A binder for this site on an OmpA-like domain-containing protein from Polyangiaceae has to grip a surface made largely of loop. Glycines and alanines offer little side chain to hold, backbone polar groups lie among aromatic rings, and an adjoining helix mixes aliphatic and charged residues. The chemical problem is to cover the nonpolar surface without leaving polar groups stripped of water and unpaired.

Target sequence: MRVNRAIWLVVMGGLAAGCGSAKVETTAAMTAQPPPPPPPPPQPAAPADAVIEGDRIKIARPIFYDLDKDEIRPESFPVLDAVANILRTHPEIIALTVEGHTDNQGSVEHNIKLSERRANAVVRYLVQRGVTTPMTAPGYGAAAPVCFTNDEGCRAMNRRVEFRIKTAK

Starting minibinder sequence: SPEEMLEQMKEWVEYLEEALEEGLFEDEQLHNVLETVKKNREIFLAIYDTESDETLKASYEKIINEFEKLAEKIEKEIEEREAAQ

This is the structural model for those sequences.
């Protein structure tokens, strides 16, 4: 019996079971080291790092991961903080789907599972930033490309995370 | 190039067929993948309609047929899952 992805609640607050690296990112440049993850609010958003466009939240920059890894690189945190801010300030958004995508390199099963883990990492980050919106995190691997040419520019376009929203309005 | 694009589409069809055979998609993902296949079929129909080179036109027709077969396979899988609920 398969559960509908829209019903799949991501209760992934327990991101880190890893004890040796519990103190990861800090948002307080002027304070001493590593408190527990700080709660929101983040700094005021820079120019529109994320905007609502139709049934999506469009992001100004891609979410970066290291090759074959699902740990979000710190340069992507500002964009994700902007997404979190939209979700917290727009209660009409009643659900978010975080869609993971890869390029066409690697095996089918690996890419689908990697993209799912990457999408789940985004969901966990958003939960840590105070987002309570129901979220799902499907991984598509290379099954839904936006670009079909055989070059690195195209592969970079396909290595992406998309944010689809459902609104009550 | 047209030939490179056609090769990438064939590889994409094979990718989807493998993912389907291995049961790697949940129900919502199947619907979204189906819509992607249908969208690409429409794109290739438009390319086909404007192509004057008969060899390329035949190649486009081949890939359009592959998209159609793939869409039918996905639709059948969706129907089977709904019947099992």
């Amino acid at each position: 019996m398969r559960v509908n992805r829209a019903i799949w609640l991501v209760v992934m607050g327990g991101l880190a079971a890893g004890c040796g690296s519990a103190k990861v990112e800090t948002t307080a440049a002027m304070t001493a080291q590593p408190p527990p993850p700080p709660p929101p609010p983040p700094q005021p958003a820079a120019p529109a790092d994320a905007v609502i466009e139709g049934d999506r939240i469009k992001i100004a920059r891609p979410i970066f991961y290291d090759l074959d890894k699902d740990e979000i690189r710190p340069e992507s945190f500002p964009v994700l903080d902007a997404v979190a801010n939209i979700l917290r300030t727009h209660p009409e958004i009643i659900a978010l789907t975080v869609e993971g995508h890869t390029d066409n390199q690697g095996s089918v099963e690996h890419n689908i599972k990697l993209s799912e883990r990457r999408a789940n990492a985004v969901v966990r980050y958003l939960v840590q930033r105070g987002v309570t919106t129901p979220m799902t995190a499907p991984g598509y691997g290379a099954a839904a490309p936006v670009c079909f040419t055989n070059d690195e520019g195209c592969r970079a376009m396909n290595r992406r995370v998309e944010f689809r929203i459902k609104t009550a309005k | 190039s047209p030939e490179e694009m056609l090769e990438q589409m064939k590889e994409w069809v094979e990718y989807l067929e493998e993912a389907l055979e291995e049961g790697l998609f949940e129900d919502e993902q199947l619907h979204n993948v189906l819509e992607t296949v249908k969208k690409n079929r429409e794109i290739f129909l438009a390319i086909y309609d404007t192509e004057s080179d008969e060899t390329l036109k035949a190649s486009y027709e081949k890939i359009i047929n592959e998209f159609e077969k793939l869409a039918e396979k996905i639709e059948k899988e969706i129907e089977e899952r709904e019947a099992a609920q």

All structures here are predictions, and every outcome is computed from them rather than measured. Each mutant is made from, and compared with, the working design, meaning the best one so far. The binder has 85 residues; all residues named with higher numbers belong to the target.

## Mutant 1: N40Y

Asn40, in the binder's second helix, rests against the target's Phe148. With tyrosine in its place, predicted affinity increases greatly, and the mutant becomes the working design. Tyr40 keeps the Phe148 contact and adds a hydrogen bond to the Pro145 backbone. Its ring probably suits the aromatic neighbour while carrying a polar group farther than asparagine can.

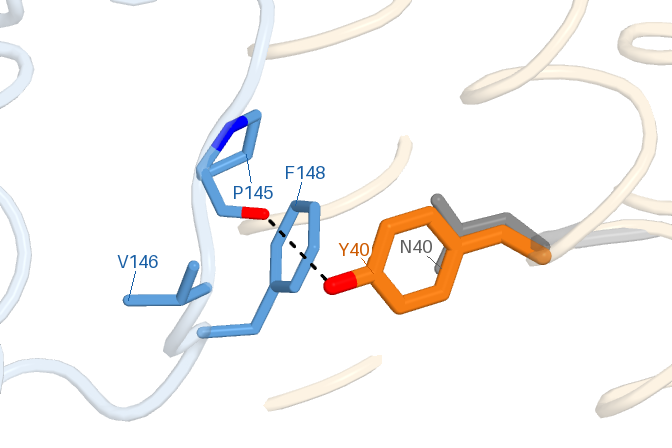
N40Y beside Pro145, Val146 and Phe148, with the old side chain gray, the new one orange and target residues blue. The close-ups each come from a single predicted structure, whose polar contacts are dashed; some don't hold up in repeat predictions, and the text doesn't count them.

## Mutant 2: Y15F and V33T

Tyr15, in the first helix, touches Val108, Ala142 and Ala143 and hydrogen-bonds to the Ala142 backbone; Val33, in the second, meets Tyr140. These substitutions are predicted to destabilize the complex severely. Phe15 loses the hydrogen bond but adds Ile112 and Gly141, Thr33 only grazes Tyr140, and Tyr40 loses its backbone bond. Poorer nonpolar packing at position 33 may contribute, though neither change is isolated.

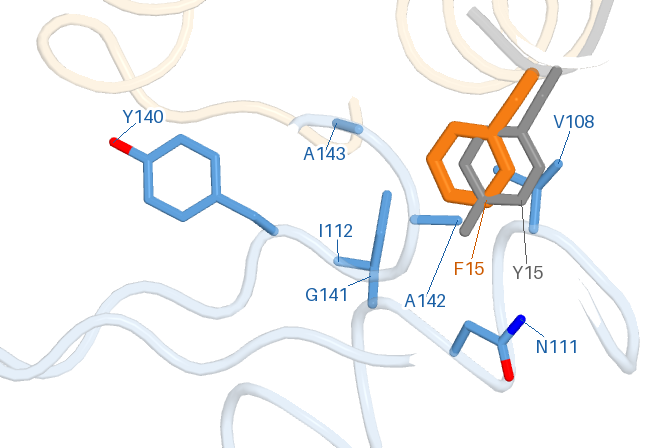
Y15F with target residues including Val108, Ile112, Ala142 and Ala143.

## Mutant 3: Y15D and E18M

Aspartate replaces Tyr15, and methionine replaces Glu18, which lies against Val108 one helical turn away. Predicted affinity is essentially unchanged, and the working design stands. Asp15 touches only Val108, which Met18 scarcely reaches. The lost contacts do not explain why the pair is tolerated.

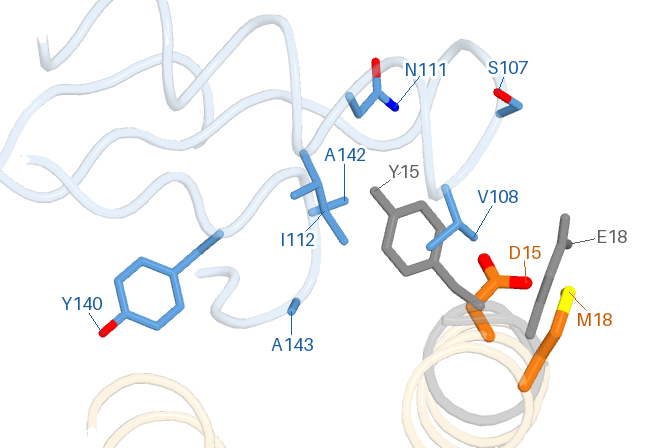
Y15D and E18M near the target's Val108, Ala142 and Ala143.

## Mutant 4: E22F and Q29H

Glu22, in the first helix, sits near the like charge of Glu109. Gln29, in the second, contacts Pro138 and Tyr140 and hydrogen-bonds to the Gly139 backbone. Replacing both decreases predicted affinity sharply. Phe22 finds no lasting partner, His29 keeps the packing without the hydrogen bond, and the binder's Phe25 leaves Ile112. These losses may outweigh any relief of charge repulsion.

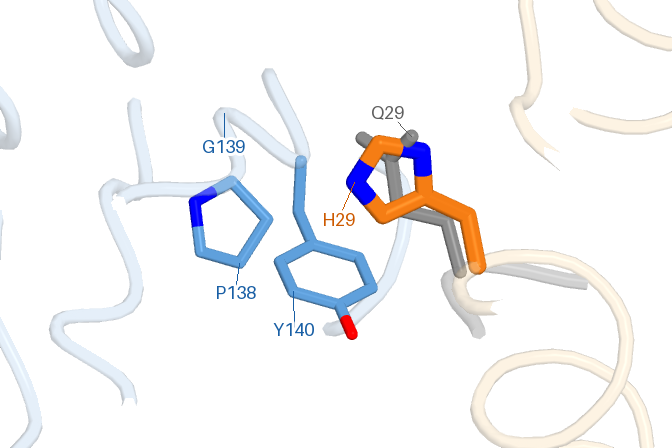
Q29H beside the target's Pro138, Gly139 and Tyr140.

## Mutant 5: Y15W and F25L

The ring facing Val108 and the two alanines grows, while Phe25, a binder loop residue touching Ile112 and Ala143, becomes leucine. The predicted stability of the complex stays about level, so neither substitution is kept. Trp15 gains Ile112 and Gly141 but lacks the backbone bond, Leu25 merely brushes Ile112, and Glu22 is no longer near Glu109. Gains and losses plausibly cancel.

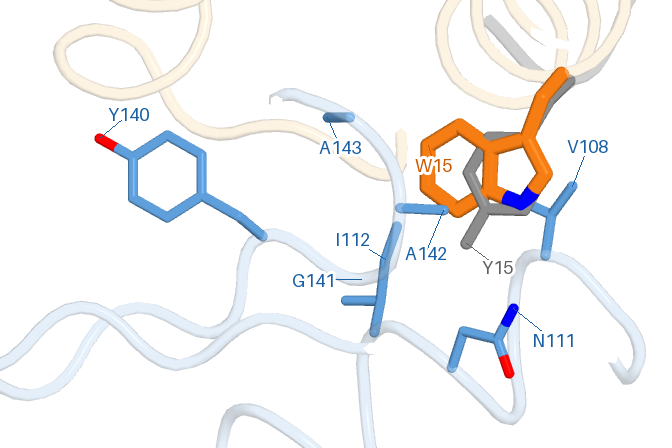
Y15W among the target's Val108, Ile112, Gly141, Ala142 and Ala143.

## Mutant 6: M5F and L16Y

Two first-helix residues become aromatic: Met5, which hardly reaches Phe148, and Leu16, which sits against Ala143. The pair is predicted to destabilize the complex greatly. The binder cannot be placed reliably, so its new contacts are unknown. Tyrosine may be too bulky for the space beside Ala143, although Phe5 could also be responsible.

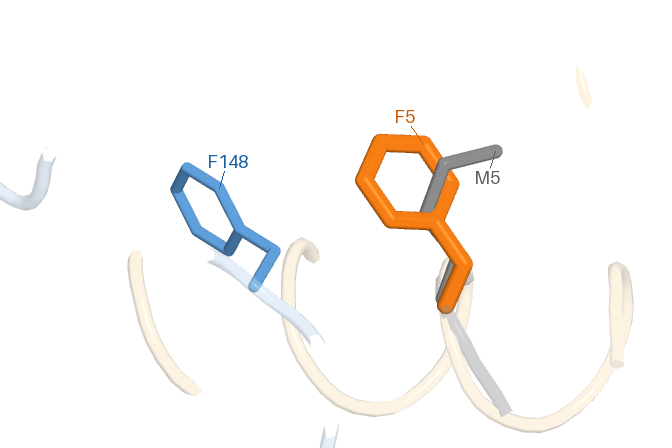
M5F near the target's Phe148, overlaid on the working design's pose.

## Mutant 7: N32T and T36S

In the second helix, Asn32 both touches and hydrogen-bonds to Tyr140, and Thr36 meets Ala144. Predicted affinity holds steady after these substitutions, which are not carried forward. Thr32 preserves both interactions, perhaps explaining the tolerance. Ser36 nearly loses Ala144, and Val33's Tyr140 contact and Tyr40's backbone bond disappear without evident net cost.

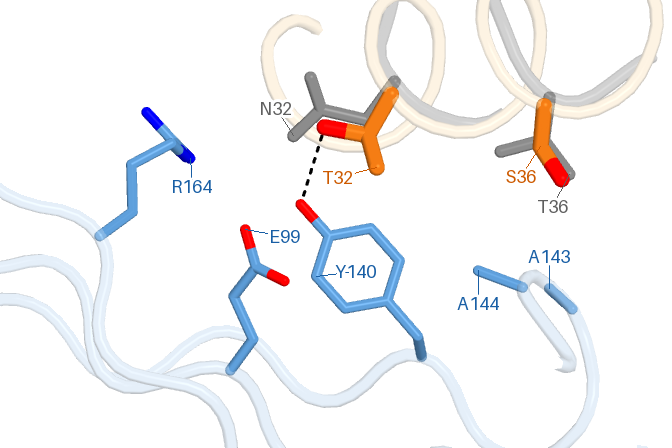
N32T and T36S with the target's Glu99, Tyr140, Ala143, Ala144 and Arg164.

## Mutant 8: E4Y and L24I

Glu4, early in the first helix, touches Asn150 and hydrogen-bonds to its backbone; Leu24, in the binder's loop, spans Val108, Glu109 and Ile112. Here predicted affinity decreases. Tyr4 contacts Thr149 and Asn150 and bonds to the latter, but Ile24 retains only Ile112, a contact that Phe25 loses. Thinner coverage of the target helix is a likely cause, even though Glu22 moves clear of Glu109.

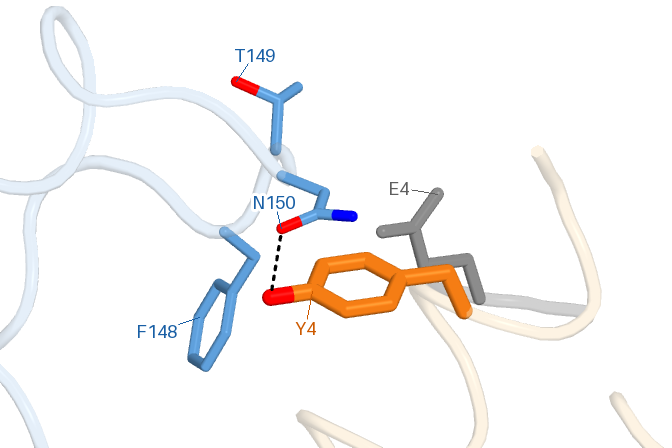
E4Y beside the target's Phe148, Thr149 and Asn150.

## Mutant 9: E28S and Q29N

Two second-helix side chains are shortened: Glu28, which forms a salt bridge with Arg164, and Gln29, which engages Pro138, Gly139 and Tyr140. A large decrease in predicted affinity follows. Ser28 has no salt bridge and only skims Tyr140, while Asn29 keeps the Gly139 bond and Tyr140 contact but misses Pro138. Lost charge pairing, shorter reach or both could account for this.

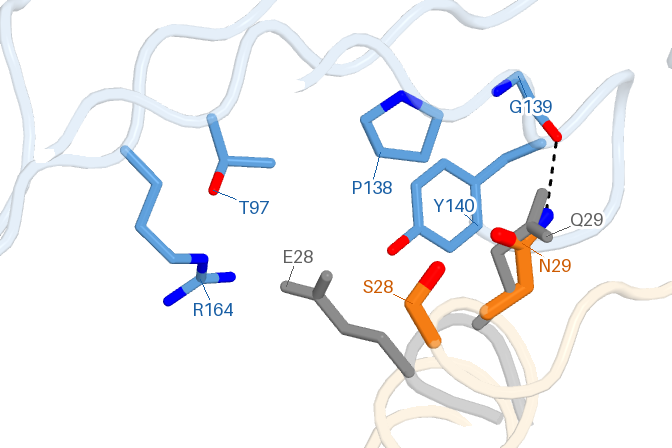
Q29N and E28S near the target's Pro138, Gly139, Tyr140 and Arg164.

## Mutant 10: E18P

Proline replaces Glu18, the first-helix residue lying against Val108. This single substitution is predicted to destabilize the complex strongly. Pro18 makes no persistent target contact. Since that contact nearly vanishes in mutant 3 without a net penalty, the likelier cause is distortion of the helix by proline, which lacks a backbone amide hydrogen.

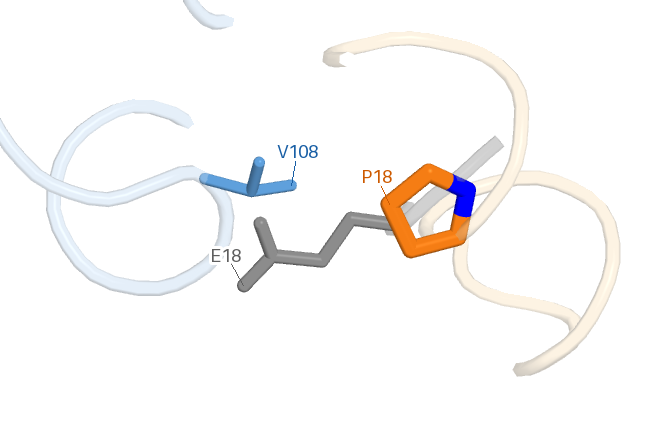
E18P opposite the target's Val108.

## Mutant 11: Y15F and V33M

Tyr15 again gives up the hydroxyl near Ala142, and Val33, against Tyr140, becomes methionine. Predicted affinity decreases steeply. Phe15 adds Ile112 and Gly141, while Met33 meets Ala143 instead of Tyr140. The binder's Glu11 gains a bond to Asn104, but Asn32's packing and Tyr40's backbone bond are lost. As in mutant 2, disturbed packing around Tyr140 may be to blame.

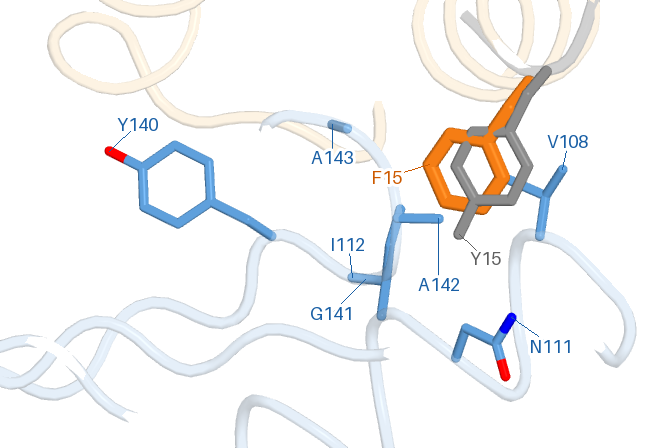
Y15F facing the target's Val108, Ile112 and Tyr140 through Ala143.

## Mutant 12: L16W and Y40R

Tryptophan replaces Leu16 beside Ala143, and arginine replaces Tyr40 beside Pro145 and Phe148. The result is a large predicted destabilization of the complex. No trustworthy binding arrangement emerges. Crowding at position 16 and removal of the favourable tyrosine are both plausible causes that this mutant cannot separate.

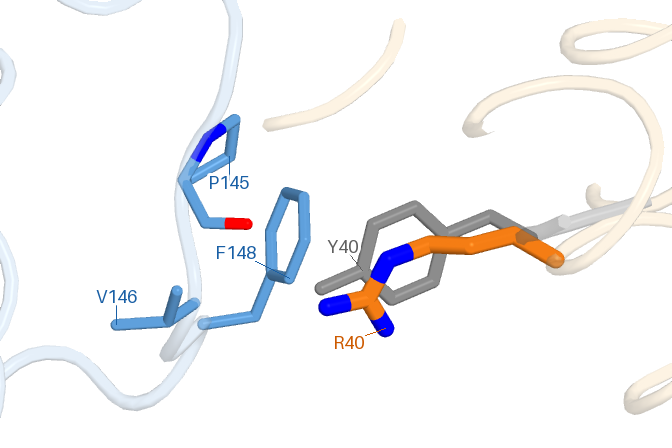
Y40R superposed on the working design's pose, with the target's Pro145, Val146 and Phe148.

## Mutant 13: E4H and L24N

Glu4, bonded to Asn150, becomes histidine, and Leu24, spread over the target helix, becomes asparagine. Together they decrease predicted affinity. His4 makes only glancing contact with Asn150, and Asn24 holds Ile112 but loses Val108 and Glu109. The parallel with mutant 8 suggests that coverage by position 24 matters, although both mutants also alter Glu4.

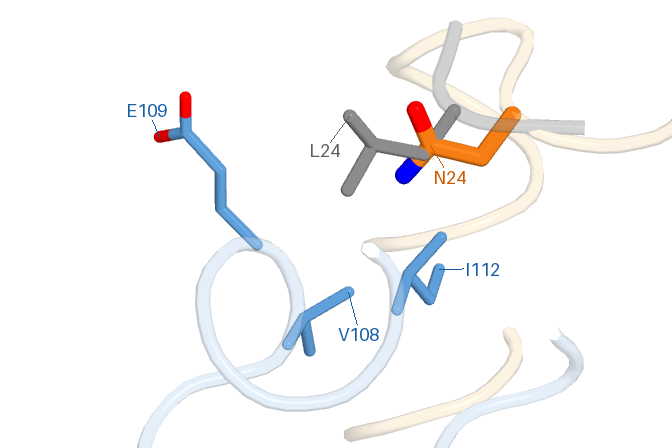
L24N against the target's Val108, Glu109 and Ile112.

## Mutant 14: L16E and F25D

Acidic residues replace Leu16, which touches Ala143, and Phe25, which touches Ala143 and Ile112. Predicted affinity decreases drastically. The binder's position is too uncertain to assign contacts. Burying carboxylates against this nonpolar patch would probably cost them their water with no positive charge to compensate.

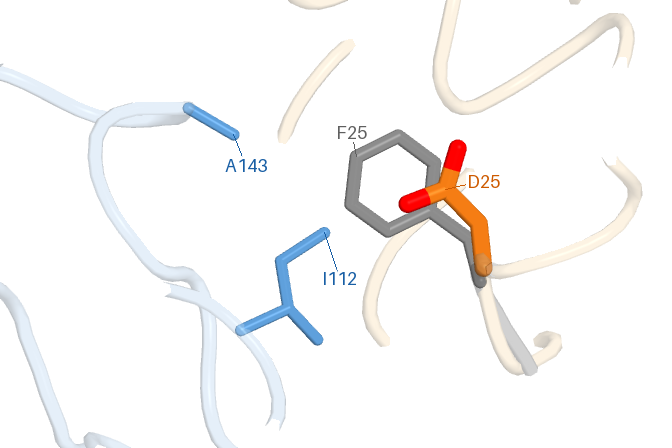
F25D laid onto the working design's pose, near the target's Ile112 and Ala143.

## Mutant 15: Y15F and T36L

Phenylalanine replaces Tyr15, the hydrogen-bond partner of Ala142, while leucine replaces Thr36 against Ala144. This pair is predicted to stabilize the complex, and both substitutions join N40Y in the working design.

Leu36 keeps Ala144, Phe15 adds Ile112 and Gly141, and Glu11 bonds to Asn104. The backbone bonds from positions 15 and 40 are lost, as is packing between Phe25 and Ile112 and between Asn32 and Tyr140. Much of this also occurs in mutant 11, so the difference probably lies in retaining Val33, covering Ala144 with a more hydrophobic residue, or both.

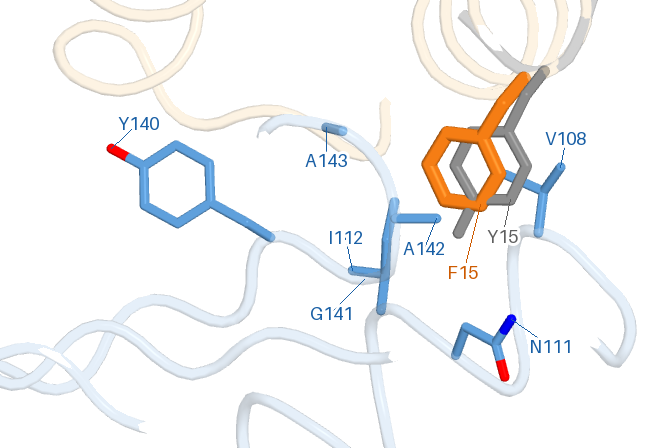
Y15F with the target's Val108, Asn111, Ile112 and Tyr140 through Ala143.

## Mutant 16: E11K and F15N

Glu11, in the first helix, now hydrogen-bonds to Asn104, and Phe15 bridges the target's helix and loop. When they become lysine and asparagine, predicted affinity decreases. Lys11 hardly meets Asn104, and Asn15 keeps only Val108. Losing the ring may matter, but aspartate is tolerated here in mutant 3, so the change at position 11 may matter as much or more.

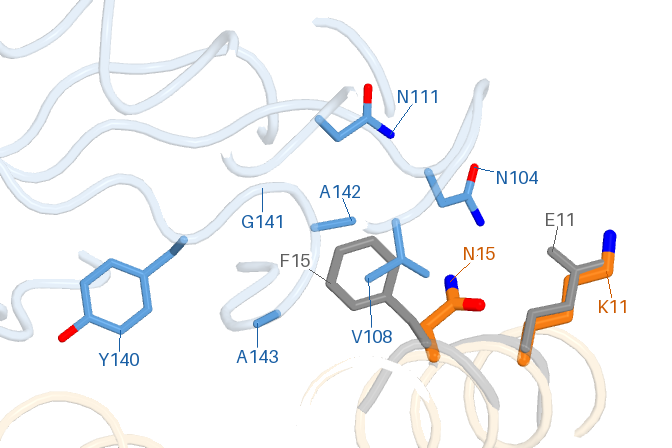
F15N and E11K near the target's Asn104, Val108, Ala142 and Ala143.

## Mutant 17: Q8F and Q29F

Gln8, in the first helix, hydrogen-bonds to Asn104 and touches Phe148 and Asn150; Gln29 holds the stretch from Pro138 to Tyr140. Two phenylalanines in their place are predicted to destabilize the complex greatly. Phe8 spreads onto Pro145 and Thr149, and Phe29 meets Tyr140 and Ala143, but both glutamine hydrogen bonds vanish. Tyr140 also loses its bond with Asn32 and contact with Val33. Extra nonpolar surface apparently cannot replace these interactions.

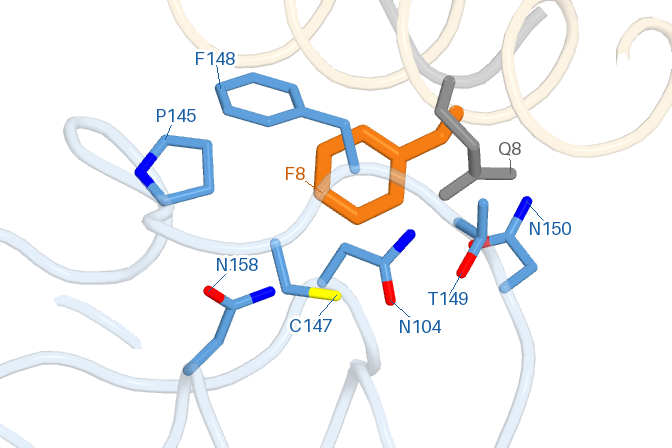
Q8F among the target's Asn104, Pro145, Phe148, Thr149 and Asn150.

## Mutant 18: L24F and F44V

In the working design, the loop residue Leu24 touches Glu109 and Ile112, whereas Phe44, in the second helix, has no consistent target partner. Predicted affinity increases with these substitutions, and both are kept. Phe24 also reaches Val108, Val44 remains unengaged, and Tyr40 regains its bond to Pro145. Broader coverage of the target helix fits the other changes at position 24, although Val44 could help indirectly.

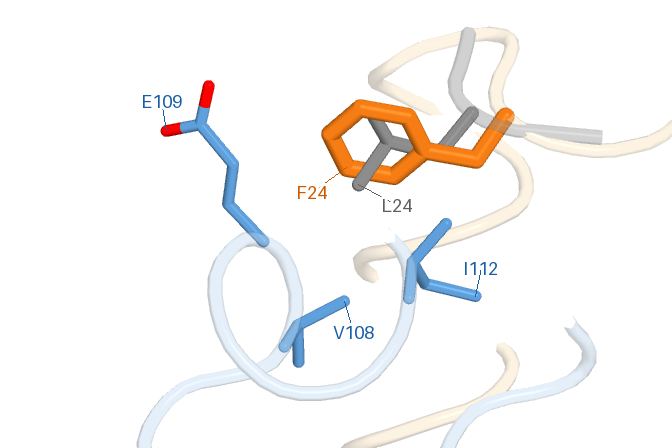
L24F beside the target's Val108, Glu109 and Ile112.

## The resulting design

Mutant 18 is the best design overall. It carries Y15F, L24F, T36L, N40Y and F44V, its modelled interface is confident, and its predicted affinity is far above that of the start.

Final sequence: SPEEMLEQMKEWVEFLEEALEEGFFEDEQLHNVLELVKKYREIVLAIYDTESDETLKASYEKIINEFEKLAEKIEKEIEEREAAQ

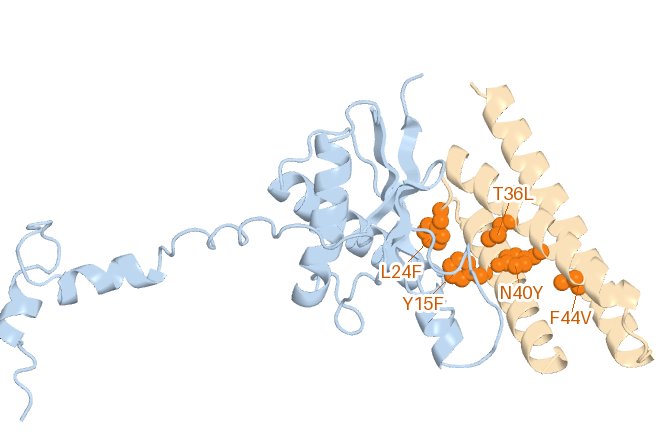
The final complex, with the target pale blue, the binder pale orange and side chains that differ from the start as orange spheres.

The predictions favor a nonpolar centre bordered by well-placed polar groups. The clearest preference, and the only gain traced to one substitution, is for tyrosine at binder position 40, against the target's Phe148 and Pro145. Trp12 shares that patch and bonds to the Ala143 backbone, but is never varied. Paired substitutions support phenylalanine at 24 over the target helix, and leucine at 36 on Ala144 together with phenylalanine at 15, a position that can accept other residues. They also favor keeping Leu16 on Ala143, Val33 on Tyr140 and a hydrophobic residue at 25.

Around this centre, the favored designs retain Gln29 for the Gly139 backbone, Glu28 for Arg164, Gln8 and Glu11 for Asn104, and a hydrogen-bonding residue at 32 for Tyr140. The predictions argue against proline within the first helix and, with the uncertainty of paired changes, against large rings at 16, acids at 16 and 25, reduced reach at 24, and trading hydrogen-bonding glutamines for aromatic bulk.